# Changing a minibinder against a Poribacteria hydrogenase maturation protease

Target, hydrogenase maturation protease from Poribacteria bacterium: MVLLIGYGNDLRGDDAAGRLVAQRIRAYDAVAVEVHSVHQLTPEFAEIVAKTDRVVFVDAYVAAEGDPARAVHIARDAPGARLDHVGSPESLLALADCVHGSRPDAWLVTVPAVSFDYGAAPSATTRVGIDDAAVLALGLLAGMPVTSDEGSAVCTR

Starting minibinder: DEEEEEEEEEEEKSKRTKLSLIKRLVKYIVKLMKKLAKGDDDDDEEIIKEIIMQITILVLIIKMN

Backbone model:
């Protein structure tokens, strides 16, 4: 079983992008792929994260028009000082490992976000990014890693 | 730095990326099928589970626009 968790604030324009990727994939209702679309990561996910073989998190990142979707591998060297869970993939993975003794291979896919206006529909850049991120996320869930020359992705919230 | 050659290239790149992923998945599925066909019975159930999952994800990628 593989896990996808898309998160973000759907009242703030492009910040909904992670949720929209998750909703697109969830619509196919594939038994092998567990999908969650949520406002934020919470400690309650630690158990299911610990039970999966691979997890992909999907979030937005602050970007310029035309910037691409990205994928970043989440390294296993997370220190225990991050167990105070601040809603990040790294802290959730550390909690899963600490409490349930298991930590899956994990990736963060980020969608470019250029507009955060309250109640706004996704920008053109974000809509293209959602399409590309869905394909990237599915490839990572299949165990097909991508080459990333970028450092860690920076995500708002 | 982004190269601002032509914006139509961006749609072509996205299609090539998707096709490249499909080709990688098919090659991996074929590799798993060949491994199963060699009659190494130690891992057959795990190989079959992996093939099924890979086919499921391949179908999802193909069905997405």
């Amino acid at each position: 079983m593989v896990l996808l968790i898309g998160y973000g604030n759907d009242l703030r324009g492009d910040d909904a992008a992670g949720r929209l990727v998750a909703q697109r994939i969830r619509a196919y209702d594939a038994v092998a792929v567990e999908v969650h679309s949520v406002h934020q990561l919470t400690p309650e996910f630690a158990e299911i994260v610990a039970k999966t073989d691979r997890v992909v998190f999907v979030d937005a990142y602050v970007a310029a028009e035309g910037d691409p979707a990205r994928a970043v591998h989440i390294a296993r060297d997370a220190p225990g000082a991050r167990l105070d869970h601040v809603g990040s993939p790294e802290s959730l993975l550390a909690l899963a490992d600490c409490v349930h003794g298991s930590r899956p291979d994990a990736w963060l896919v980020t969608v470019p976000a250029v507009s955060f206006d309250y109640g706004a529909a996704p920008s053109a850049t974000t809509r293209v990014g959602i399409d590309d991120a869905a394909v990237l996320a599915l490839g990572l869930l299949a165990g097909m890693p991508v080459t990333s020359d970028e450092g860690s992705a920076v995500c708002t919230r | 730095d982004e190269e601002e050659e032509e914006e139509e290239e961006e749609e072509e790149k996205s299609k090539r990326t998707k096709l490249s992923l499909i080709k990688r998945l098919v090659k991996y599925i074929v590799k798993l099928m060949k491994k199963l066909a060699k009659g190494d019975d130690d891992d057959d159930e795990e190989i079959i589970k992996e093939i099924i999952m890979q086919i499921t994800i391949l179908v999802l990628i193909i069905k997405m626009n």

All structures and effects on binding described here come from computational prediction, not measurement.

## Trial 1: Glu2→His, Lys18→Asp, Met53→Glu

Predicted affinity after these changes is greatly reduced relative to the reference, the best design so far (here, the starting one). In the reference, binder Lys18 rests on target Val135 and binder Met53 on target Val2, while position 2 has no stable contact. The variant cannot be docked reliably, perhaps because two carboxylates now face nonpolar side chains.

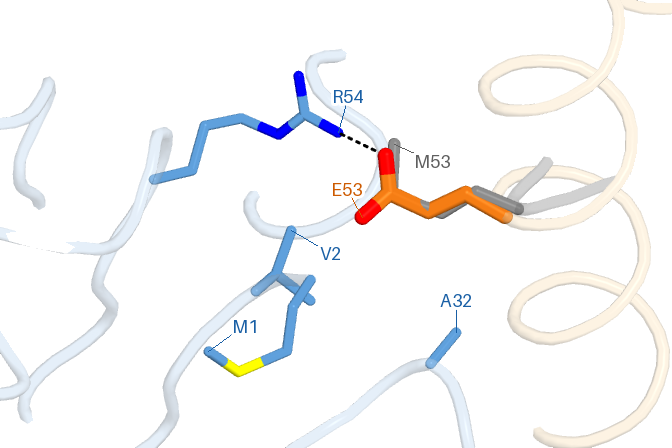
Met53→Glu near target Val2, Ala32 and Arg54, with the old side chain gray, the new one orange and target residues blue. Each close-up shows one of several predicted models, with close polar atoms joined by dashes; the description keeps to bonds found in a majority of the models.

## Trial 2: Leu21→Ile, Lys63→Met

Per the model, binding moves neither up nor down appreciably, so the reference stays. Binder Ile21, in helix 1, keeps target Val135 but loses Gly139 and Met144. Binder Met63, in helix 2, still leans on target Tyr28, without the earlier backbone hydrogen bond. The lost contacts appear dispensable.

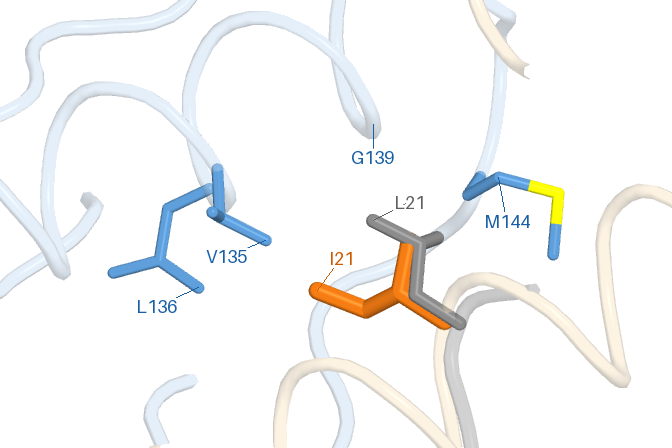
Leu21→Ile beside target Val135, Gly139 and Met144.

## Trial 3: Leu60→Ile, Met64→Leu

The predicted effect on binding is positive, and both changes enter the reference. Near the end of helix 2, binder Ile60 keeps target Tyr28 and Leu138 but gives up Ala30. In the loop beyond, binder Leu64 meets the same target residues as methionine: Arg24, Tyr28, Ala134 and Leu138. The contacts do not explain the gain, though less flexible side chains may fit this patch better.

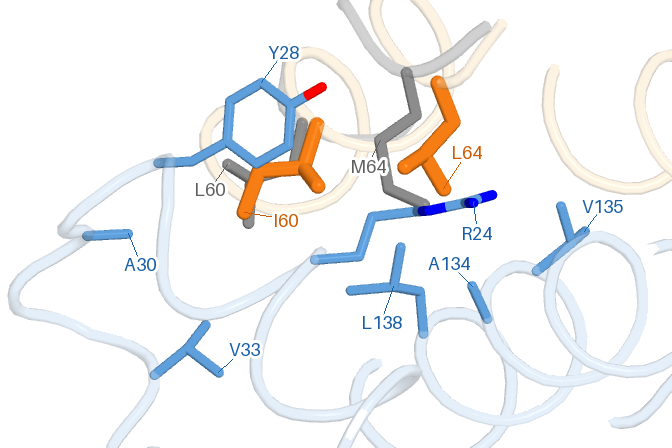
Met64→Leu and Leu60→Ile among target Arg24, Tyr28, Ala134 and Leu138.

## Trial 4: Thr17→Leu, Thr56→Glu, Ile61→Val

This mutant is classed as affinity-enhancing in the prediction and becomes the reference. Binder Thr17 only grazed target Glu150, whereas leucine lies against it and against Asp132, Val135 and Leu136. Binder Thr56 hardly reached target Ala30; glutamate contacts Ala30 and Val31 and hydrogen-bonds to the backbone of Val31 and Ala32. Binder Val61 retains target Leu138, which binder Leu21 now also touches. Longer reach at 17 and 56 plausibly helps, but their contributions cannot be separated.

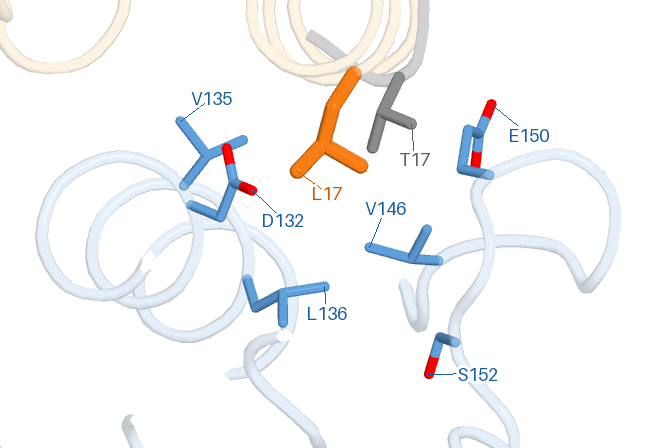
Thr17→Leu beside target Asp132, Val135, Leu136 and Glu150.

## Trial 5: Glu56→Asn, Ile60→Arg, Lys63→Glu

What these changes do, basically, is cut predicted binding sharply, and they are dropped. The binder settles in a different orientation, with Arg60 leaving target Tyr28 and Leu138 for Val135 and a salt bridge to Asp132. Binder positions 56 and 63 lose their hold on the target's 28–32 stretch. The new ion pair seems a poor trade for the original packing and hydrogen bonds.

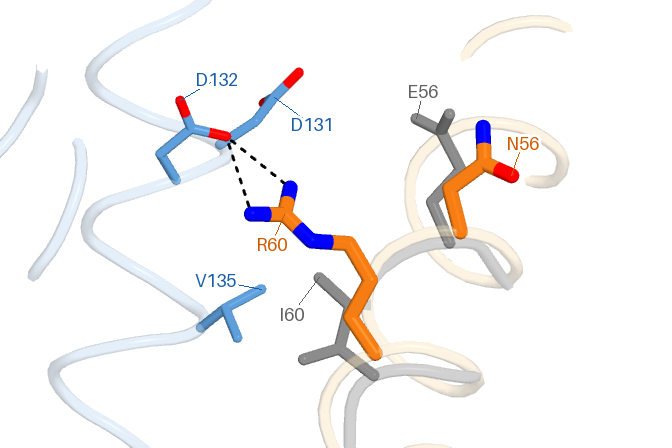
Ile60→Arg and Glu56→Asn with target Asp131, Asp132 and Val135, the old binder laid onto the new pose.

## Trial 6: Leu17→Lys, Ser20→Lys

Predicted affinity is essentially unchanged, and the reference stands. Binder Lys17 exchanges leucine's packing for a salt bridge with target Asp132. Binder position 20, formerly just brushing target Glu150, now pairs with Asp149. Favorable charges along this acidic edge may offset the lost nonpolar contact.

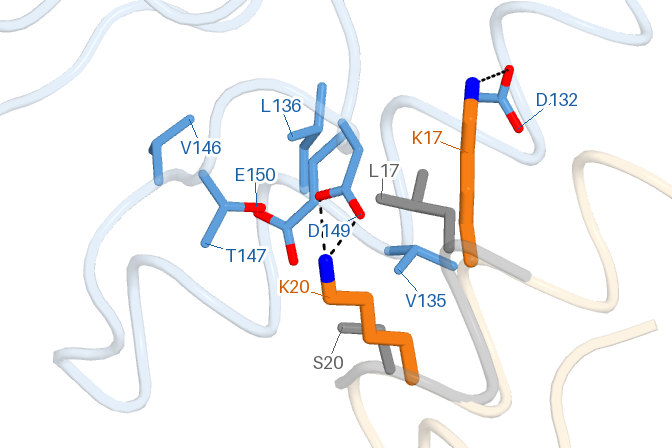
Leu17→Lys and Ser20→Lys near target Asp132, Val135 and Asp149.

## Trial 7: Leu17→Asp, Glu56→Ile, Asn65→Trp

Per the model, binding moves steeply downward, so nothing is kept. No dependable complex emerges, leaving only inference. Binder Asp17 would bring negative charge toward target Asp132, and binder Ile56 cannot make glutamate's hydrogen bonds to the target backbone. Tryptophan adds bulk at the binder's terminus, which barely met target Arg24 and Asp131.

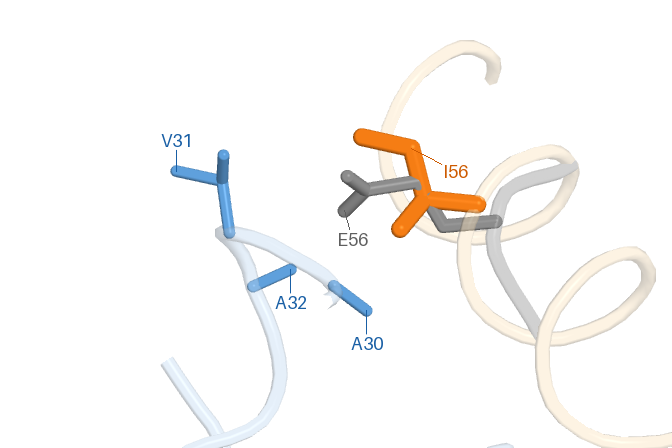
Glu56→Ile near target Ala30, Val31 and Ala32, the variant laid onto the earlier design's pose.

## Trial 8: Arg24→Val, Leu64→Ala

The computed effect on binding is strongly negative, and the pair is discarded. Binder Arg24 had lain against target Met144 and hydrogen-bonded to the Pro145 backbone; binder Leu64 had covered target Arg24, Ala134 and Leu138. The variant's placement is uncertain, but shortening both side chains probably weakens two separate anchors.

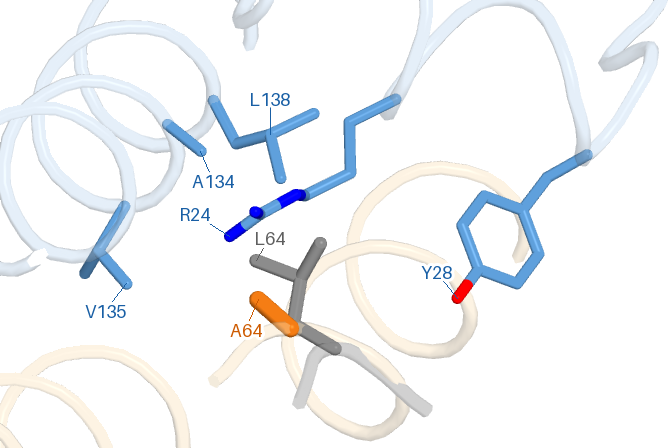
Leu64→Ala near target Arg24, Ala134 and Leu138, the variant laid onto the earlier design's pose.

## Trial 9: Ser20→Asn, Met53→Leu, Asn65→Pro

The prediction classes this mutant as roughly affinity-neutral, and the reference is retained. Binder Leu53 touches target Val2 and Ala32 as methionine does, suggesting that either aliphatic chain serves. Binder positions 20 and 65 had only glancing contacts, and little is left of these.

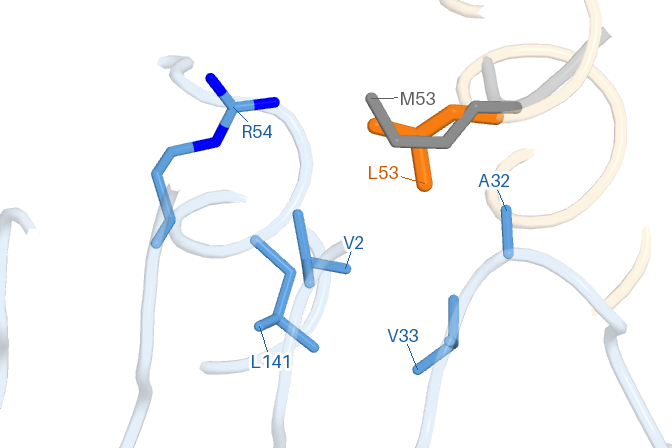
Met53→Leu beside target Val2 and Ala32.

## Trial 10: Glu7→Gln, Lys18→Ile, Gln54→Arg

What this trio does is reduce predicted binding, so it is set aside. Binder Arg54 keeps the packing and backbone hydrogen bond with target Ala142 but comes near the target's own Arg54, a likely repulsion. Binder position 7 stays out of contact, and 18 still skims target Val135. Helix 2 gains some packing, while in helix 1 Ser14 loses its hydrogen bond to target Asp132 and Leu17 slips off Asp132 and Val135.

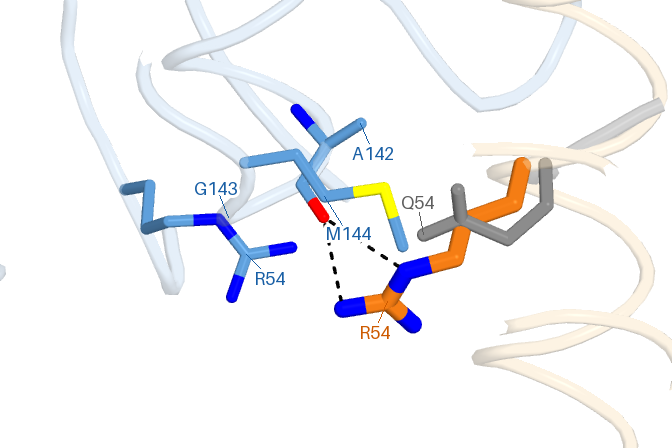
Gln54→Arg near target Arg54 and Ala142.

## Trial 11: Gln54→Tyr, Ile57→Glu

Predicted affinity is greatly reduced, and the reference holds. The model finds no convincing arrangement for this variant. Binder Ile57 had nestled among target Leu138, Leu141 and Ala142, where burying a carboxylate should be costly. Tyrosine at binder position 54 may also be too bulky to preserve the hydrogen bond to target Ala142.

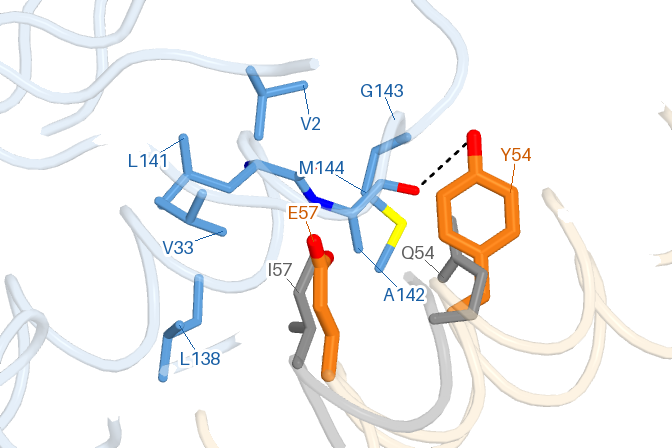
Ile57→Glu and Gln54→Tyr near target Leu138, Leu141 and Ala142.

## Trial 12: Glu10→Leu, Leu21→Met, Gln54→Asn

Per the model, binding moves upward, and all three changes are carried forward. Binder Glu10 scarcely touched target Val128; leucine sits against both Val128 and Gly66. Binder Met21 keeps target Val135 and Gly139 but releases Leu138, and the shorter binder Asn54 preserves the hydrogen bond to target Ala142. Binder Glu7, Lys18 and Tyr28 also gain packing on target Ala124, Val135 and Gly143, respectively. Fuller contact along helix 1 may explain the improvement.

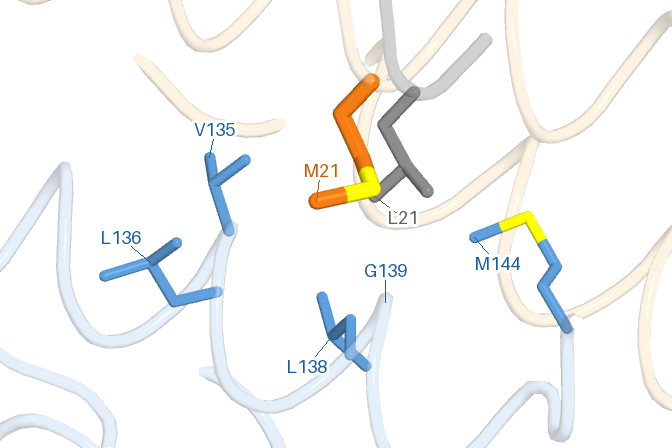
Leu21→Met beside target Val135, Leu138 and Gly139.

## Trial 13: Lys23→Ala, Val26→Ile

The predicted effect on binding is about neutral, leaving the reference in place. Neither of these helix 1 positions engages the target consistently before or after, which probably explains the tolerance.

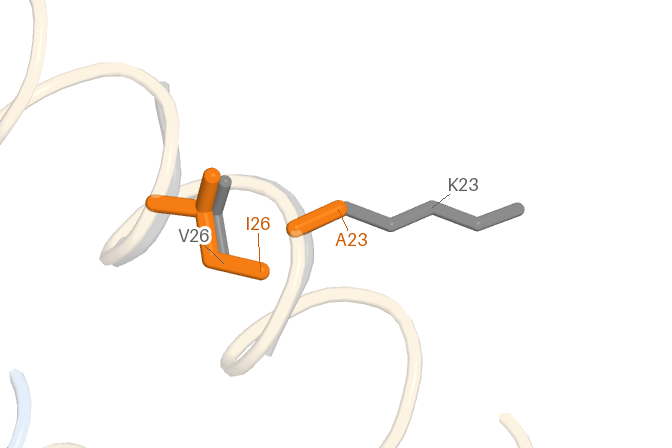
Lys23→Ala and Val26→Ile, with no target residue close enough to draw.

## Trial 14: Asn54→Leu, Ile57→Asn, Val61→Leu

This mutant is classed as strongly affinity-reducing in the prediction and is not kept. Its position on the target is unresolved. Binder Leu54 has no side-chain donor for the target Ala142 backbone, while binder Asn57 would put a polar amide against target Leu138 and Leu141. Binder Leu61 also reshapes a contact with Leu138, so no single cause can be assigned.

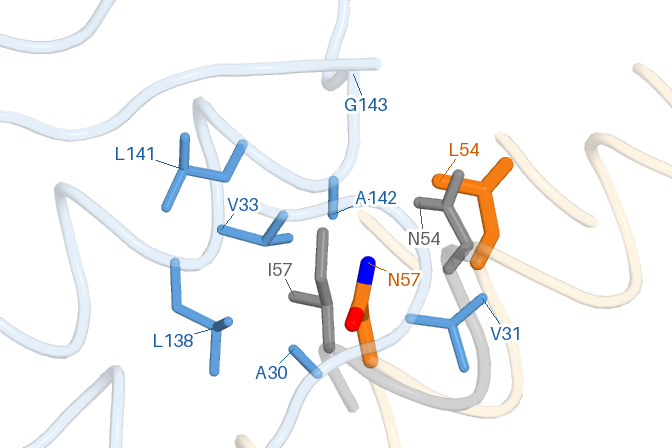
Ile57→Asn and Asn54→Leu near target Leu138, Leu141 and Ala142.

## Trial 15: Lys18→Arg, Lys31→Arg, Ile57→Lys

What these changes do is lower predicted binding, and the reference remains. Binder Arg18 keeps target Val135, and binder position 31 loses a faint contact with target Pro145. Binder Lys57 still reaches target Leu138, Leu141 and Ala142, perhaps because its long hydrocarbon stem partly imitates isoleucine. Binder Leu64 gains packing, but several binder contacts vanish: Glu50's salt bridge with target Arg54, Met53 on target Val2, and Tyr28 on target Gly143.

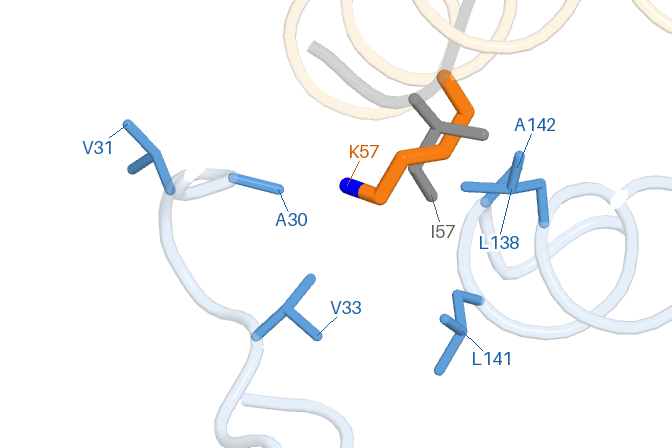
Ile57→Lys among target Leu138, Leu141 and Ala142.

## Trial 16: Met21→Phe, Leu25→Phe, Met53→Phe

Predicted affinity falls a long way, and the changes are rejected. Binder Phe21 spreads onto target Leu136, Met144 and Glu150, and binder Phe25 adds target Gly139 and Ala142. Binder Phe53 trades target Val2 and Ala142 for Val33 and Leu141. Meanwhile, binder Lys18, Tyr28 and Glu50 lose their links to target Val135, Gly143 and Arg54, respectively. The rings may wedge the surfaces apart: touching more residues need not mean fitting better.

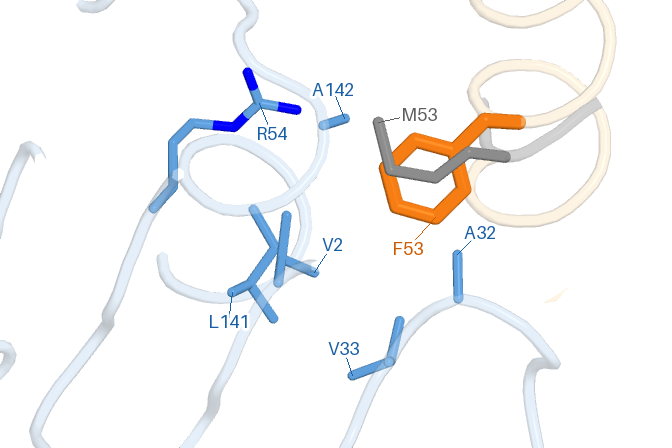
Met53→Phe near target Val2, Ala32, Val33 and Leu141.

## Trial 17: Lys13→Arg, Asn65→Pro

Per the model, binding hardly moves, so the reference is kept. Binder Arg13 makes a hydrogen bond to the target Gly66 backbone where lysine had no lasting contact, and binder position 65 stays marginal. Any benefit may be cancelled as binder Glu6 approaches target Glu65 and binder Lys18 leaves target Val135.

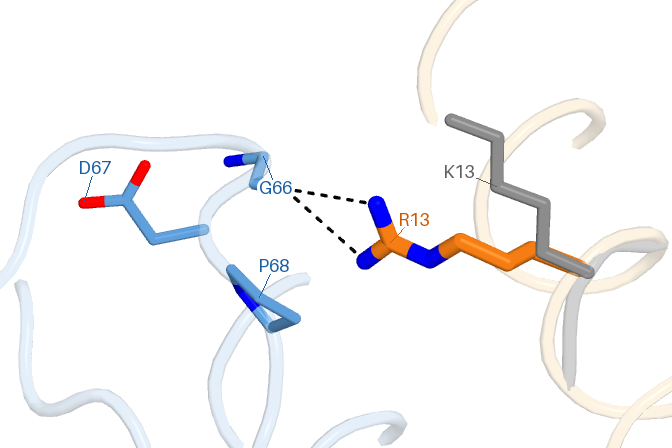
Lys13→Arg near target Gly66, Asp67 and Pro68.

## Trial 18: Leu25→Lys, Lys63→Met

The predicted effect on binding is strongly negative, and neither change is adopted. Binder Lys25 abandons target Met144 and hydrogen-bonds to the backbone of Gly139 and Ala142. Binder Leu64 gains packing, but binder Arg24 loses target Met144 and the Glu50 salt bridge breaks. Binder Met63 stays on target Tyr28 and was tolerated in trial 2, so the charge at position 25 is the likelier cause.

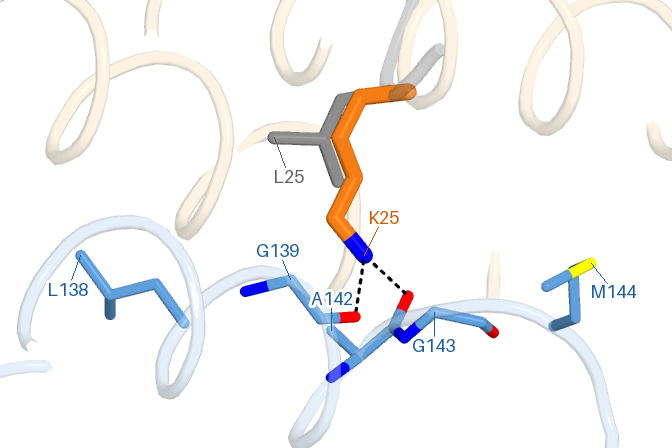
Leu25→Lys near target Gly139, Ala142 and Met144.

## The final design

The best design comes from trial 12 and includes the changes of trials 3 and 4. It is predicted to bind far better than the start, with a confidently modelled interface.

Final sequence: DEEEEEEEELEEKSKRLKLSMIKRLVKYIVKLMKKLAKGDDDDDEEIIKEIIMNIEILVIVIKLN

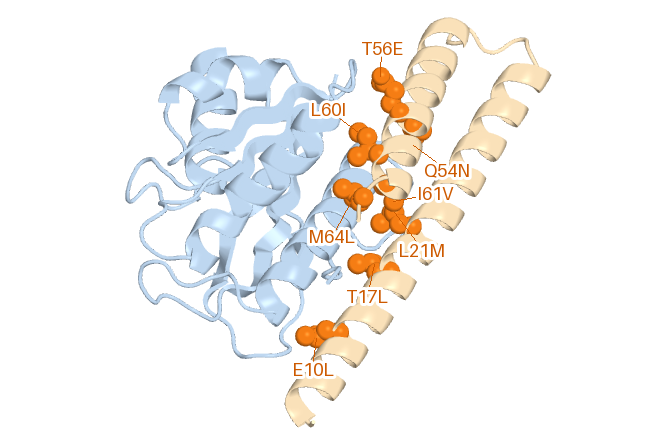
The final complex, with the target pale blue, the binder pale orange and side chains that differ from the start as orange spheres.

## What this target wants from a binder

The predictions favor two helices laid along the target helix spanning Ala124 to Ala142, with mostly aliphatic side chains at the center. In helix 1, binder Leu10 covers target Val128, Leu17 covers Leu136, Met21 covers Val135 and Leu25 covers Met144. Binder Ile57, Ile60 and Val61 surround target Leu138, with Leu64 on target Arg24 and Ala134, and methionine or leucine at 53 on target Val2.

At the rim, the favored design places hydrogen-bonding groups: binder Ser14 for target Asp132, and binder Tyr28, Asn54 and Glu56 for the target backbone at Gly143, Ala142 and Val31–Ala32, respectively. Binder Glu7 and Glu50 pair with target Arg127 and Arg54. Binder positions 20, 23, 26 and 65 look more permissive, and 17 accepts lysine alongside Lys20.

Because every trial combines changes, the warnings are inferences. The predictions disfavor charge at binder positions 25, 53, 57 and 60, a polar amide at 57, acids at 17 and 18, and arginine at 54. They also count against shortening 24 and 64 together, or crowding 21, 25 and 53 with aromatic rings.